Target, a DUF5348 domain-containing protein from Paenibacillaceae: MKSPKTTKATFILKYDNGIDRWGYPLDNEDWSKDYFHCGDVFLLKIGEQMLKCHIEMDNDWYIISGNQRFRLHPREHYEIIIL

Starting binder, a nanobody (VHH) of 120 residues: QVQLQESGGGLVQAGGSLRLSCAASGSTSSILIMGWYRQAPGKEREFVAGINVYGNTSYADSVKGRFTISRDNDTVYLQMNSLKPEDTAVYYCAAYAEREVYPFIVYMYWGQGTQVTVSS

Folding the sequences together gives this model.
């Protein structure tokens, strides 16, 4: 979707327990190339609204939106839009 | 608030080209992504192309290689080449923009749409 290799507007953010990082699958199997780094920005979809946020790591993975910080839960899947 | 105004739609023969424009006004500095969606009669509105503030673009498979999105300031363009009857739809400009009062909440704004009709 953000990448030239994909046609989707949204992606599913997932935790990869084997390498302790968050990413989103592309159409083919090698989604590790698109894993997030600290400071990466995306939109998090919450119902009909989107929240601009960036991802960080400090003992746990979390997102920051404005002054608020939300822990990412490893079992949860999140719908995101890549900027 | 962001307002979007499309133009450039019309009737064209298969194989032809059209260029759509979308002019954004209002709080345009808050726009993160602009793009195009389309809706044929009886179908759901579907993504066509998008461009973000960094210039990165994305396309639906059905238009890849035929359509090109571009941006010049607060105006985005959709160059549509090699048009097919299946491309017949109302094309809507859309923008994801932060609200001025709540800058971390992003809303999607829509234009009124422009008709594209591709005849055989």
């Amino acid at each position: 979707m953000k990448s030239p290799k994909t046609t989707k507007a949204t992606f599913i953010l997932k935790y990869d327990n084997g390498i302790d990082r968050w990413g989103y699958p592309l159409d083919n199997e090698d989604w590790s190339k698109d894993y997030f780094h600290c400071g990466d920005v995306f939109l998090l979809k919450i119902g009909e609204q989107m929240l601009k946020c960036h991802i960080e790591m400090d003992n746990d993975w979390y997102i920051i939106s404005g002054n608020q910080r939300f822990r990412l839960h490893p079992r949860e899947h999140y719908e995101i839009i890549i900027l | 608030q962001v307002q979007l105004q499309e133009s450039g739609g019309g009737l064209v023969q298969a194989g032809g080209s059209l260029r759509l424009s979308c002019a954004a006004s209002g709080s345009t500095s808050s726009i993160l992504i602009m793009g195009w969606y389309r809706q044929a009669p009886g179908k759901e509105r579907e993504f066509v192309a998008g461009i973000n503030v960094y210039g990165n673009t994305s396309y639906a498979d059905s238009v890849k290689g035929r359509f090109t999105i571009s941006r010049d300031n607060d105006t985005v363009y959709l160059q549509m080449n090699s048009l097919k009857p299946e491309d017949t739809a109302v094309y809507y400009c859309a923008a994801y923009a932060e609200r001025e009062v709540y800058p971390f909440i992003v809303y999607m704004y829509w234009g009124q749409g422009t008709q594209v009709t591709v005849s055989s």

Nothing here was tested at the bench: the structures and every effect on binding are a model's predictions. Residues are numbered sequentially along each chain as shown, not by an antibody scheme.

The site on the target combines strand residues (F11, L43, Q49 to K52, S65, I81) with nearby loops (K5 to A9, D27, N28, G66, I82, L83). Much of it is greasy, notably F11, L43, M50, L51, I81 and L83, with lysines at K5, K8 and K52. In the starting model, the binder's CDR3 did much of the work. Y96 packed against M50 and I81, V106 sat on L43 and M50, E98 formed a salt bridge with K52, and F104 covered S65 and G66. The backbones of F104 and V106 hydrogen-bonded to those of K52 and M50. L32, I33 and N52 met L83, while framework residues F47 and D61 reached A9 and T7.

Each variant below was built on the template, meaning the best design so far.

### Y59->H/V106->R

In CDR2, Y59 only grazed the target's T6 and T7. In CDR3, V106 packed on L43 and M50 and paired with M50 through its backbone. The model's note on Y59->H/V106->R: it weakens affinity for the target. The template stayed as it was. Neither new side chain could be placed reliably, but a long, charged arginine is probably a poor stand-in for a small greasy valine beside L43 and M50.

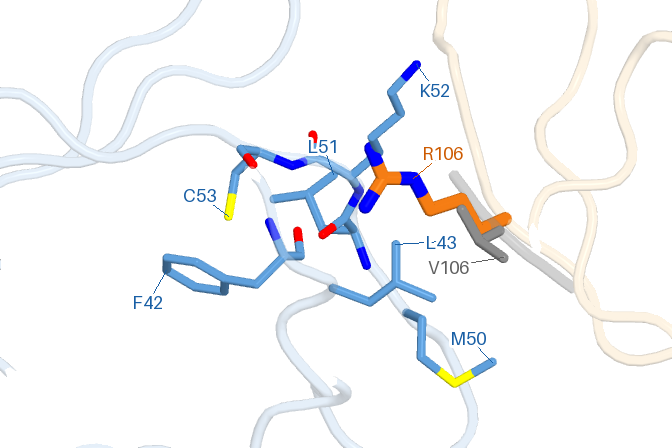
Close-up of V106->R laid onto the earlier design's pose, with the old side chain in gray, the new one in orange and target residues F42, L43, M50, L51, K52 and C53 in blue. Dashes in these pictures mark polar contacts in a single prediction; only those that persist from model to model count as bonds in the text.

### I33->T/Y96->F

I33, in CDR1, packed on the target's L83, and Y96 lay against M50 and I81. Probably, I33->T/Y96->F leaves the binder holding the target less tightly, so the template was kept. The variant's contacts were too uncertain to read. Threonine is more polar than isoleucine, which may suit L83 less well, but the pair can't be separated.

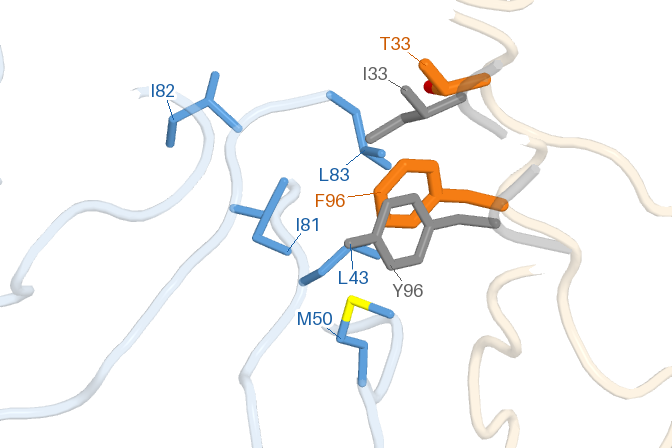
Close-up of Y96->F and I33->T near target residues L43, M50, I81, I82 and L83.

### Y96->N/I105->V

Y96 was again the residue on M50 and I81. Its CDR3 neighbor I105 just brushed Q49 and M50. Predicted binding by the Y96->N/I105->V variant trailed that of the template, which did not change. No dependable contacts emerged for either new residue. Asparagine is small and polar, so it likely gave poorer cover to the greasy M50 and I81 than a tyrosine ring.

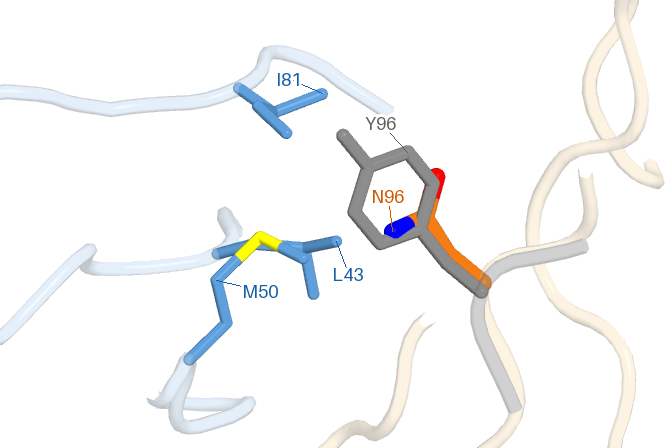
Close-up of Y96->N near target residues L43, M50 and I81.

### N52->S/Y102->D

N52, in CDR2, packed on the target's L83, and its side chain hydrogen-bonded to the L83 backbone. Y102, in CDR3, had no steady contact. By the model's reckoning, N52->S/Y102->D is likely an improvement, and it became the new template. S52 still packed on L83 but lost the hydrogen bond, while the binder's N56 gained one to the same backbone. D102 touched nothing steadily. That swap may explain why little was lost, but the contacts don't show where the gain came from.

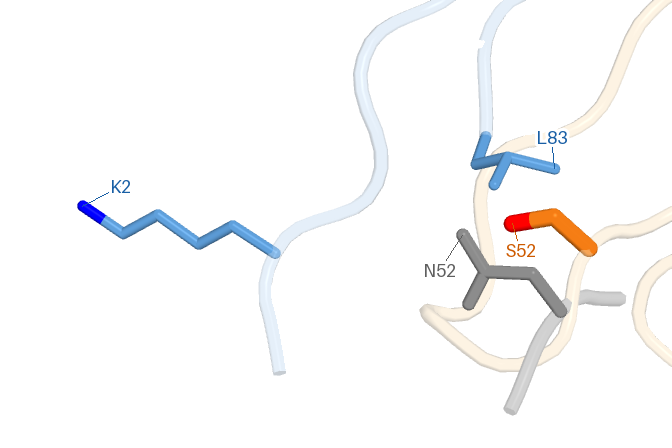
Close-up of N52->S near target residues K2 and L83.

### R99->S/F104->G

R99 had no steady contact with the target. F104 packed on S65 and G66, and its backbone hydrogen-bonded to that of K52. The model's note on R99->S/F104->G: it improves affinity for the target by a wide margin. This variant became the template. G104 kept the backbone bond but gave up the packing. Elsewhere, I33 gained contact with I81, and V106 with L51 and K52. Perhaps removing the bulky ring let neighboring residues settle closer, though the share owed to R99->S is unknown.

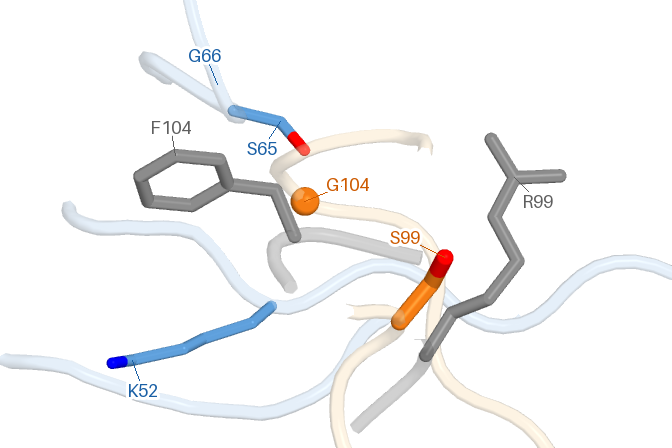
Close-up of F104->G and R99->S near target residues K52, S65 and G66.

### Y59->F/V106->F

Y59 grazed T6, T7 and K8. V106 now packed on L43, M50, L51 and K52, with its backbone still bonded to M50. Probably, Y59->F/V106->F leaves the binder gripping the target far less tightly, and the template stood. The new side chains could not be placed with any certainty. Phenylalanine is as greasy as valine but much larger, so size is the likelier problem at 106.

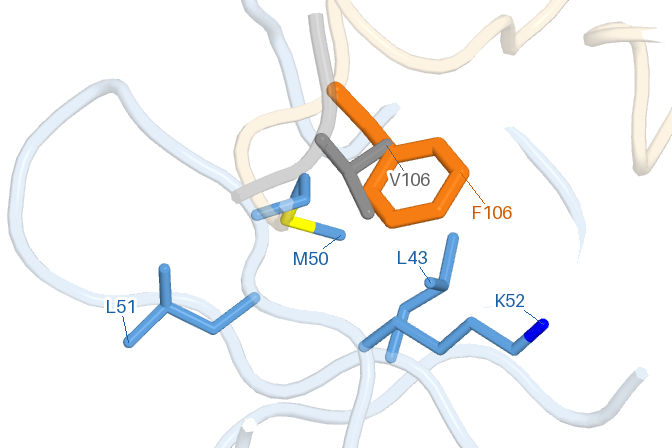
Close-up of V106->F near target residues L43, M50, L51 and K52.

### I33->Y/S58->T

I33 packed on the target's I81 and L83, while S58, in CDR2, only skimmed T6 and K8. Predicted binding by the I33->Y/S58->T variant surpassed that of the template, and both mutations were carried forward. Y33 covered the same two residues, and T58 now packed on F11. Threonine's extra methyl group may account for that new contact, but the gain can't be divided between the two mutations.

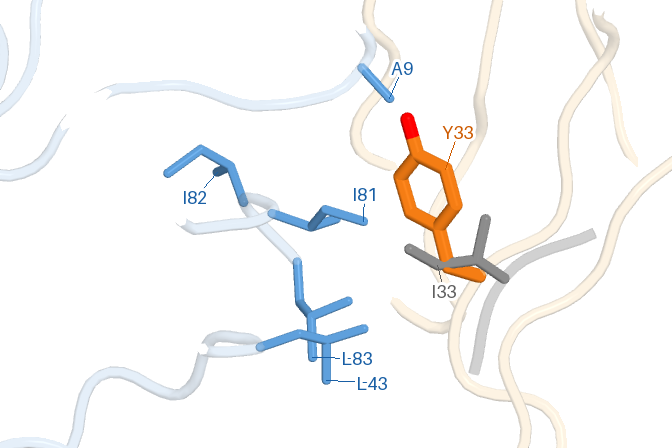
Close-up of I33->Y near target residues A9, L43, I81, I82 and L83.

### L32->V/G104->Y

L32, in CDR1, packed on the target's K52, and G104 offered only its backbone bond to K52. In the model's view, L32->V/G104->Y is likely a setback, and the template remained. V32 moved to L43. Y104 kept the backbone bond and packed on K52, S65 and G66, but V106 lost L51 and K52. The bulk added at 104 may have cost more at V106 than it earned.

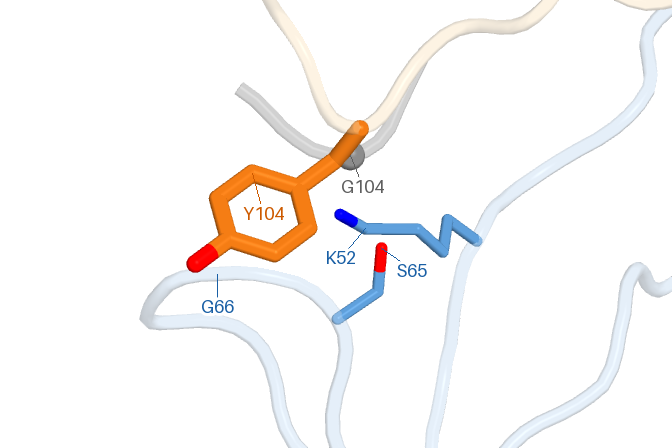
Close-up of G104->Y near target residues K52, S65 and G66.

### Y33->L/G104->S

Y33 packed on I81 and L83, and G104 held its backbone bond to K52. The model's note on Y33->L/G104->S: it weakens affinity for the target. The template was unchanged. L33 merely skimmed I81 and L83, S104 kept the backbone bond, and V106 lost L51. Leucine has no aromatic ring to spread over the greasy pair, which may be part of the cost.

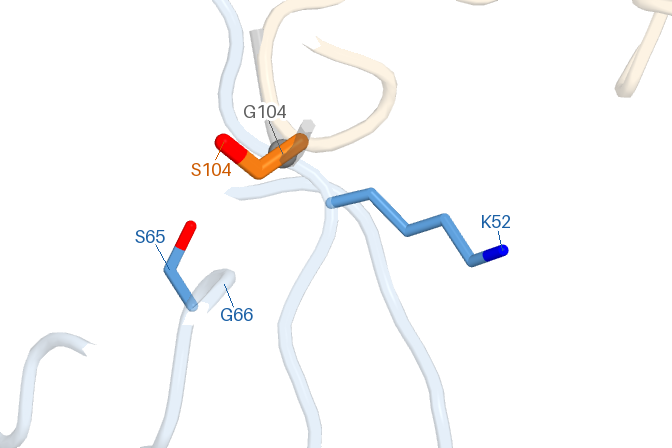
Close-up of G104->S near target residues K52, S65 and G66.

### P103->A/G104->M

P103, in CDR3, lightly touched the target's G66, next to G104 and its backbone bond to K52. Probably, P103->A/G104->M leaves the binder holding on less tightly, so the template was retained. A103 brushed K52 instead. M104 kept the backbone bond and packed on S65 and G66, but V106 again lost L51. As with tyrosine at 104, extra bulk may have disturbed its neighbor.

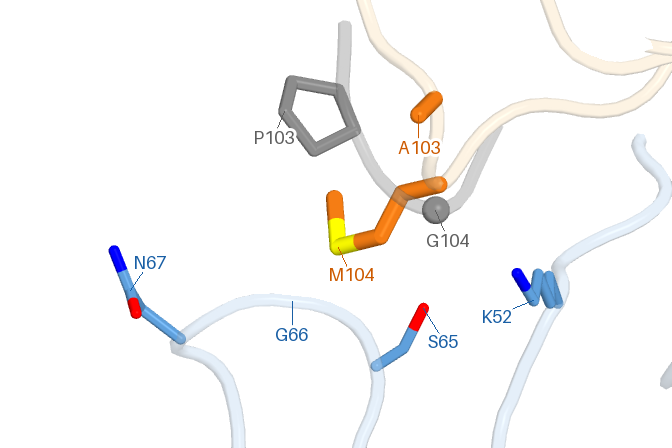
Close-up of G104->M and P103->A near target residues K52, S65, G66 and N67.

### L32->F/Y33->F

L32 sat on K52, and Y33 on I81 and L83. Predicted binding by the L32->F/Y33->F variant trailed that of the template by a wide margin, and the template held. F32 spread over L43, K52 and L83, but F33 only grazed L83 and the whole pose shifted. I105 gained L51, while F47 lost A9, T58 lost F11 and Y96 lost I81. The larger ring at 32 may have pushed the binder out of place, although Y33->F could have contributed.

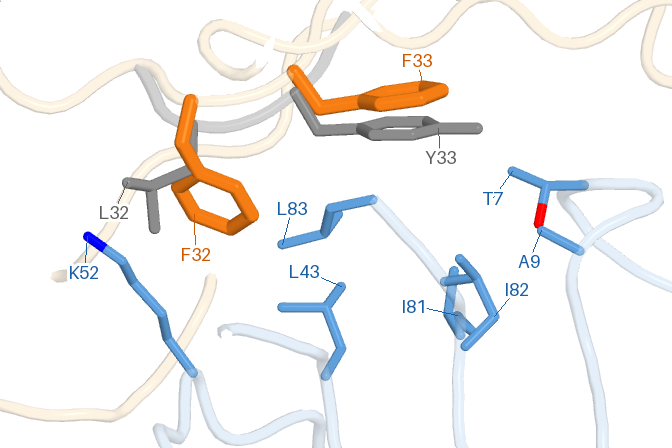
Close-up of L32->F and Y33->F near target residues T7, A9, L43, K52, I81, I82 and L83.

### Y33->K/G104->D

Y33 covered I81 and L83, and G104 contributed its backbone bond to K52. By prediction, Y33->K/G104->D is likely a setback, leaving the template in place. K33's side chain hydrogen-bonded to the I82 backbone and packed on L83, but no longer on I81. D104 kept the backbone bond and added a side-chain bond to the G66 backbone. V106 lost L51 and K52. The new polar contacts apparently did not repay the lost greasy ones.

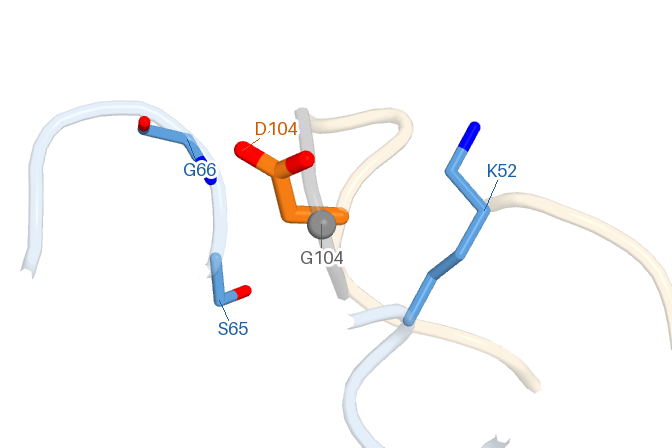
Close-up of G104->D near target residues K52, S65 and G66.

### S52->Y/Y96->R

S52 packed on the target's L83. Y96 now packed on L43 as well as M50 and I81. The model's note on S52->Y/Y96->R: it greatly weakens affinity for the target. The template did not move. Y52 covered A9, I81 and L83, whereas R96 kept only M50. The pose shifted: V53 gained L83 and T58 gained A9, but Y33 lost both its partners and F47 lost K8. The large ring at 52 may have displaced Y33, with arginine's charge a poor fit at 96.

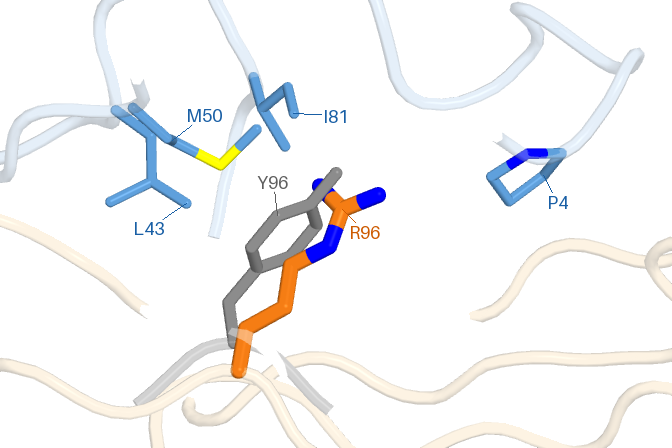
Close-up of Y96->R near target residues P4, L43, M50 and I81.

### N56->Y/P103->R

By this point N56, in CDR2, only grazed L83, and P103 only grazed G66. Probably, N56->Y/P103->R leaves the binder holding the target just as tightly, so the template was kept. Y56 packed on F11 and I82, and R103 brushed G66 and N67. The new aromatic contact looks favorable, yet it brought no predicted gain, and the contacts don't say why.

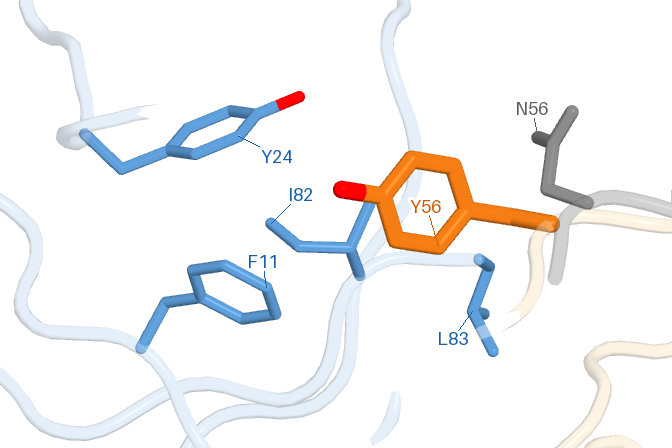
Close-up of N56->Y near target residues F11, Y24, I82 and L83.

### P103->L/I105->V

P103 barely met G66, and I105 skimmed Q49, M50 and L51. Predicted binding by the P103->L/I105->V variant resembled that of the template, which stayed. L103 packed on G66, and V105 skimmed the same three residues as before. Both mutations swapped one greasy side chain for another where contact was light, which may be why so little changed.

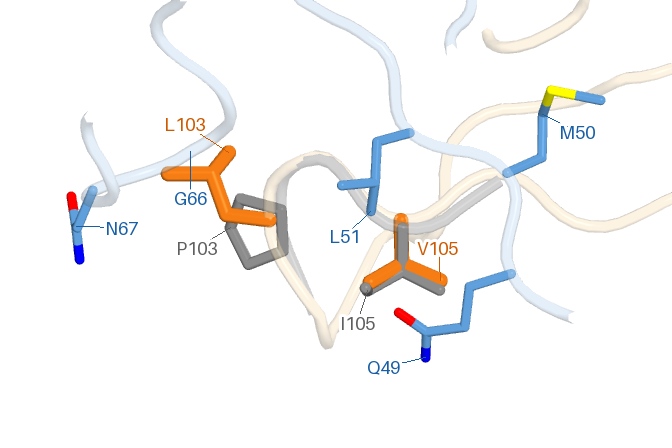
Close-up of I105->V and P103->L near target residues Q49, M50, L51, G66 and N67.

### Y33->I/G104->P

Y33 lay on I81 and L83, beside G104's familiar backbone bond to K52. On the model's evidence, Y33->I/G104->P is likely a setback, and the template survived. I33 reached the same two residues. P104 kept the backbone bond and packed on S65 and G66, while D102 packed on G66 and N67 and bonded to the N67 backbone. In exchange, T58 lost F11 and Y96 lost M50. Those losses may have outweighed the gains, but the tally alone doesn't settle it.

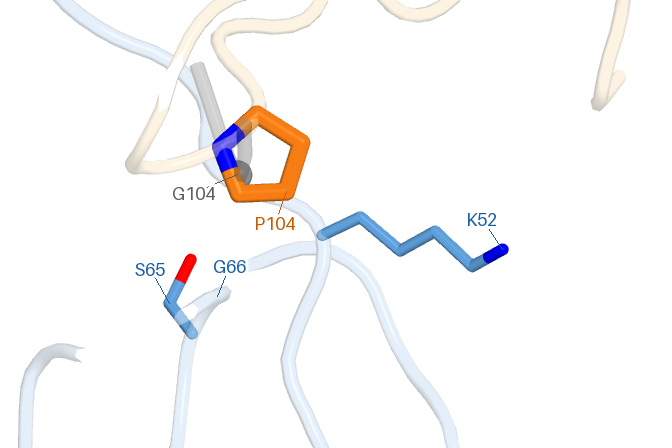
Close-up of G104->P near target residues K52, S65 and G66.

### Y96->Q/G104->K

Y96 packed on L43, M50 and I81, and G104 kept its backbone bond to K52. The model's note on Y96->Q/G104->K: it weakens affinity for the target. The template carried on. Q96 held only L43. K104 retained the backbone bond and packed on S65 and G66, F47 gained T7, and V106 lost L51. Polar glutamine probably made a poor substitute for an aromatic ring over M50 and I81.

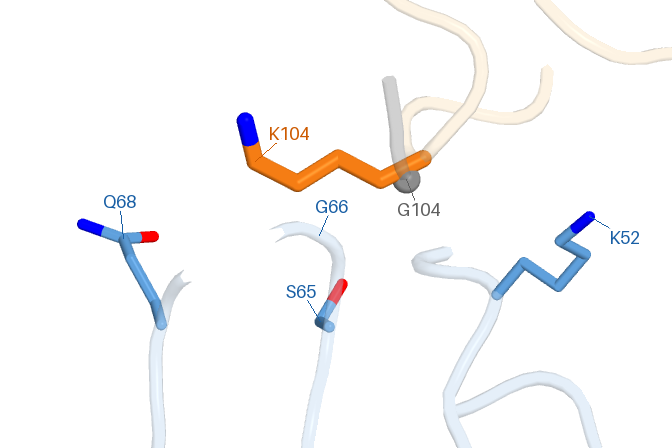
Close-up of G104->K near target residues K52, S65, G66 and Q68.

### T58->R/P103->Y

T58 packed on the target's F11, and P103 grazed G66. Probably, T58->R/P103->Y leaves the binder holding the target less tightly, so the template was retained. R58 still packed on F11 and Y103 still grazed G66, so the contacts don't explain the drop. One possibility is that arginine's positive charge was unwelcome near the target's K8.

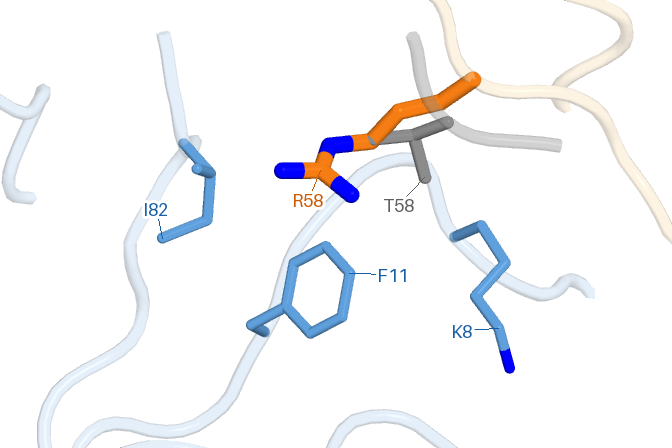
Close-up of T58->R near target residues K8, F11 and I82.

### Y54->E/Y96->R

Y54, in CDR2, packed on L83, and Y96 on L43, M50 and I81. Predicted binding by the Y54->E/Y96->R variant trailed that of the template by a wide margin. Neither new side chain settled into a trustworthy position. The variant put charged groups where two aromatic rings had met greasy residues, a likely reason for the drop.

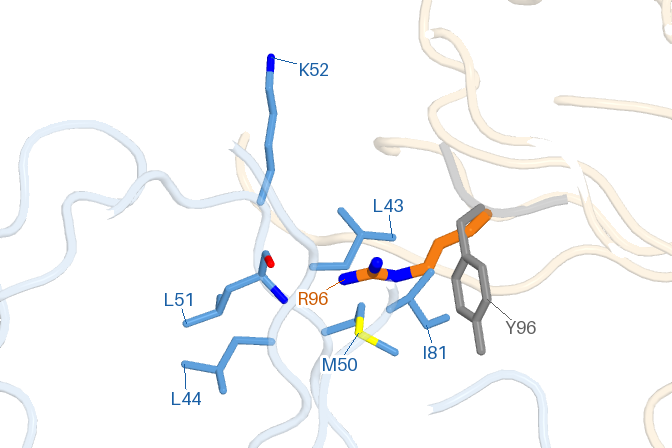
Close-up of Y96->R laid onto the earlier design's pose, near target residues L43, L44, M50, L51, K52 and I81.

### The final design

The best design overall was the I33->Y/S58->T variant, which also carried N52->S/Y102->D and R99->S/F104->G. It was predicted to bind far more tightly than the starting nanobody.

Final binder: QVQLQESGGGLVQAGGSLRLSCAASGSTSSILYMGWYRQAPGKEREFVAGISVYGNTTYADSVKGRFTISRDNDTVYLQMNSLKPEDTAVYYCAAYAESEVDPGIVYMYWGQGTQVTVSS

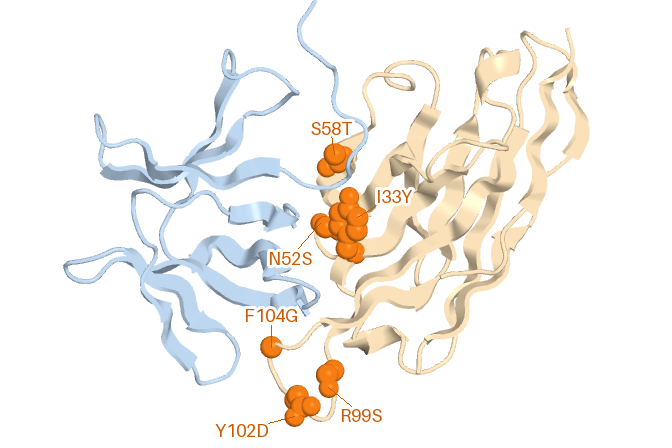
The whole final complex, with the target in pale blue, the binder in pale orange and the side chains that differ from the start shown as orange spheres.

### What this target wants from a binder

The predictions favor a greasy, closely fitted CDR3. Position 106 wants a small hydrophobic side chain: valine met L43, M50, L51 and K52, and both arginine and phenylalanine came with losses, each alongside a change at 59. Position 96 wants tyrosine over L43, M50 and I81. Phenylalanine, asparagine, glutamine and arginine there all came in losing pairs.

Position 104 seems best left as glycine. Six larger residues kept the backbone bond to K52, and most added contacts, yet every one sat in a losing pair. E98 should probably keep its negative charge for the salt bridge with K52, though no variant tested it.

In CDR1, tyrosine at 33 suits I81 and L83, and leucine at 32 is the safer choice. In CDR2, the predictions favor a small residue at 52, tyrosine at 54 against L83, and threonine at 58 against F11. In the framework, F47 packs on K8 and A9, while D61 packs on K5 and hydrogen-bonds to N28 and the T6 backbone. Neither was varied.

Positions 56, 103 and 105 look more forgiving, since N56->Y/P103->R and P103->L/I105->V were both predicted to be neutral. What to avoid is charge or lost aromatic cover at 96, and bulk at 104 or 106. Because every variant changed two positions at once, these remain leanings rather than isolated effects.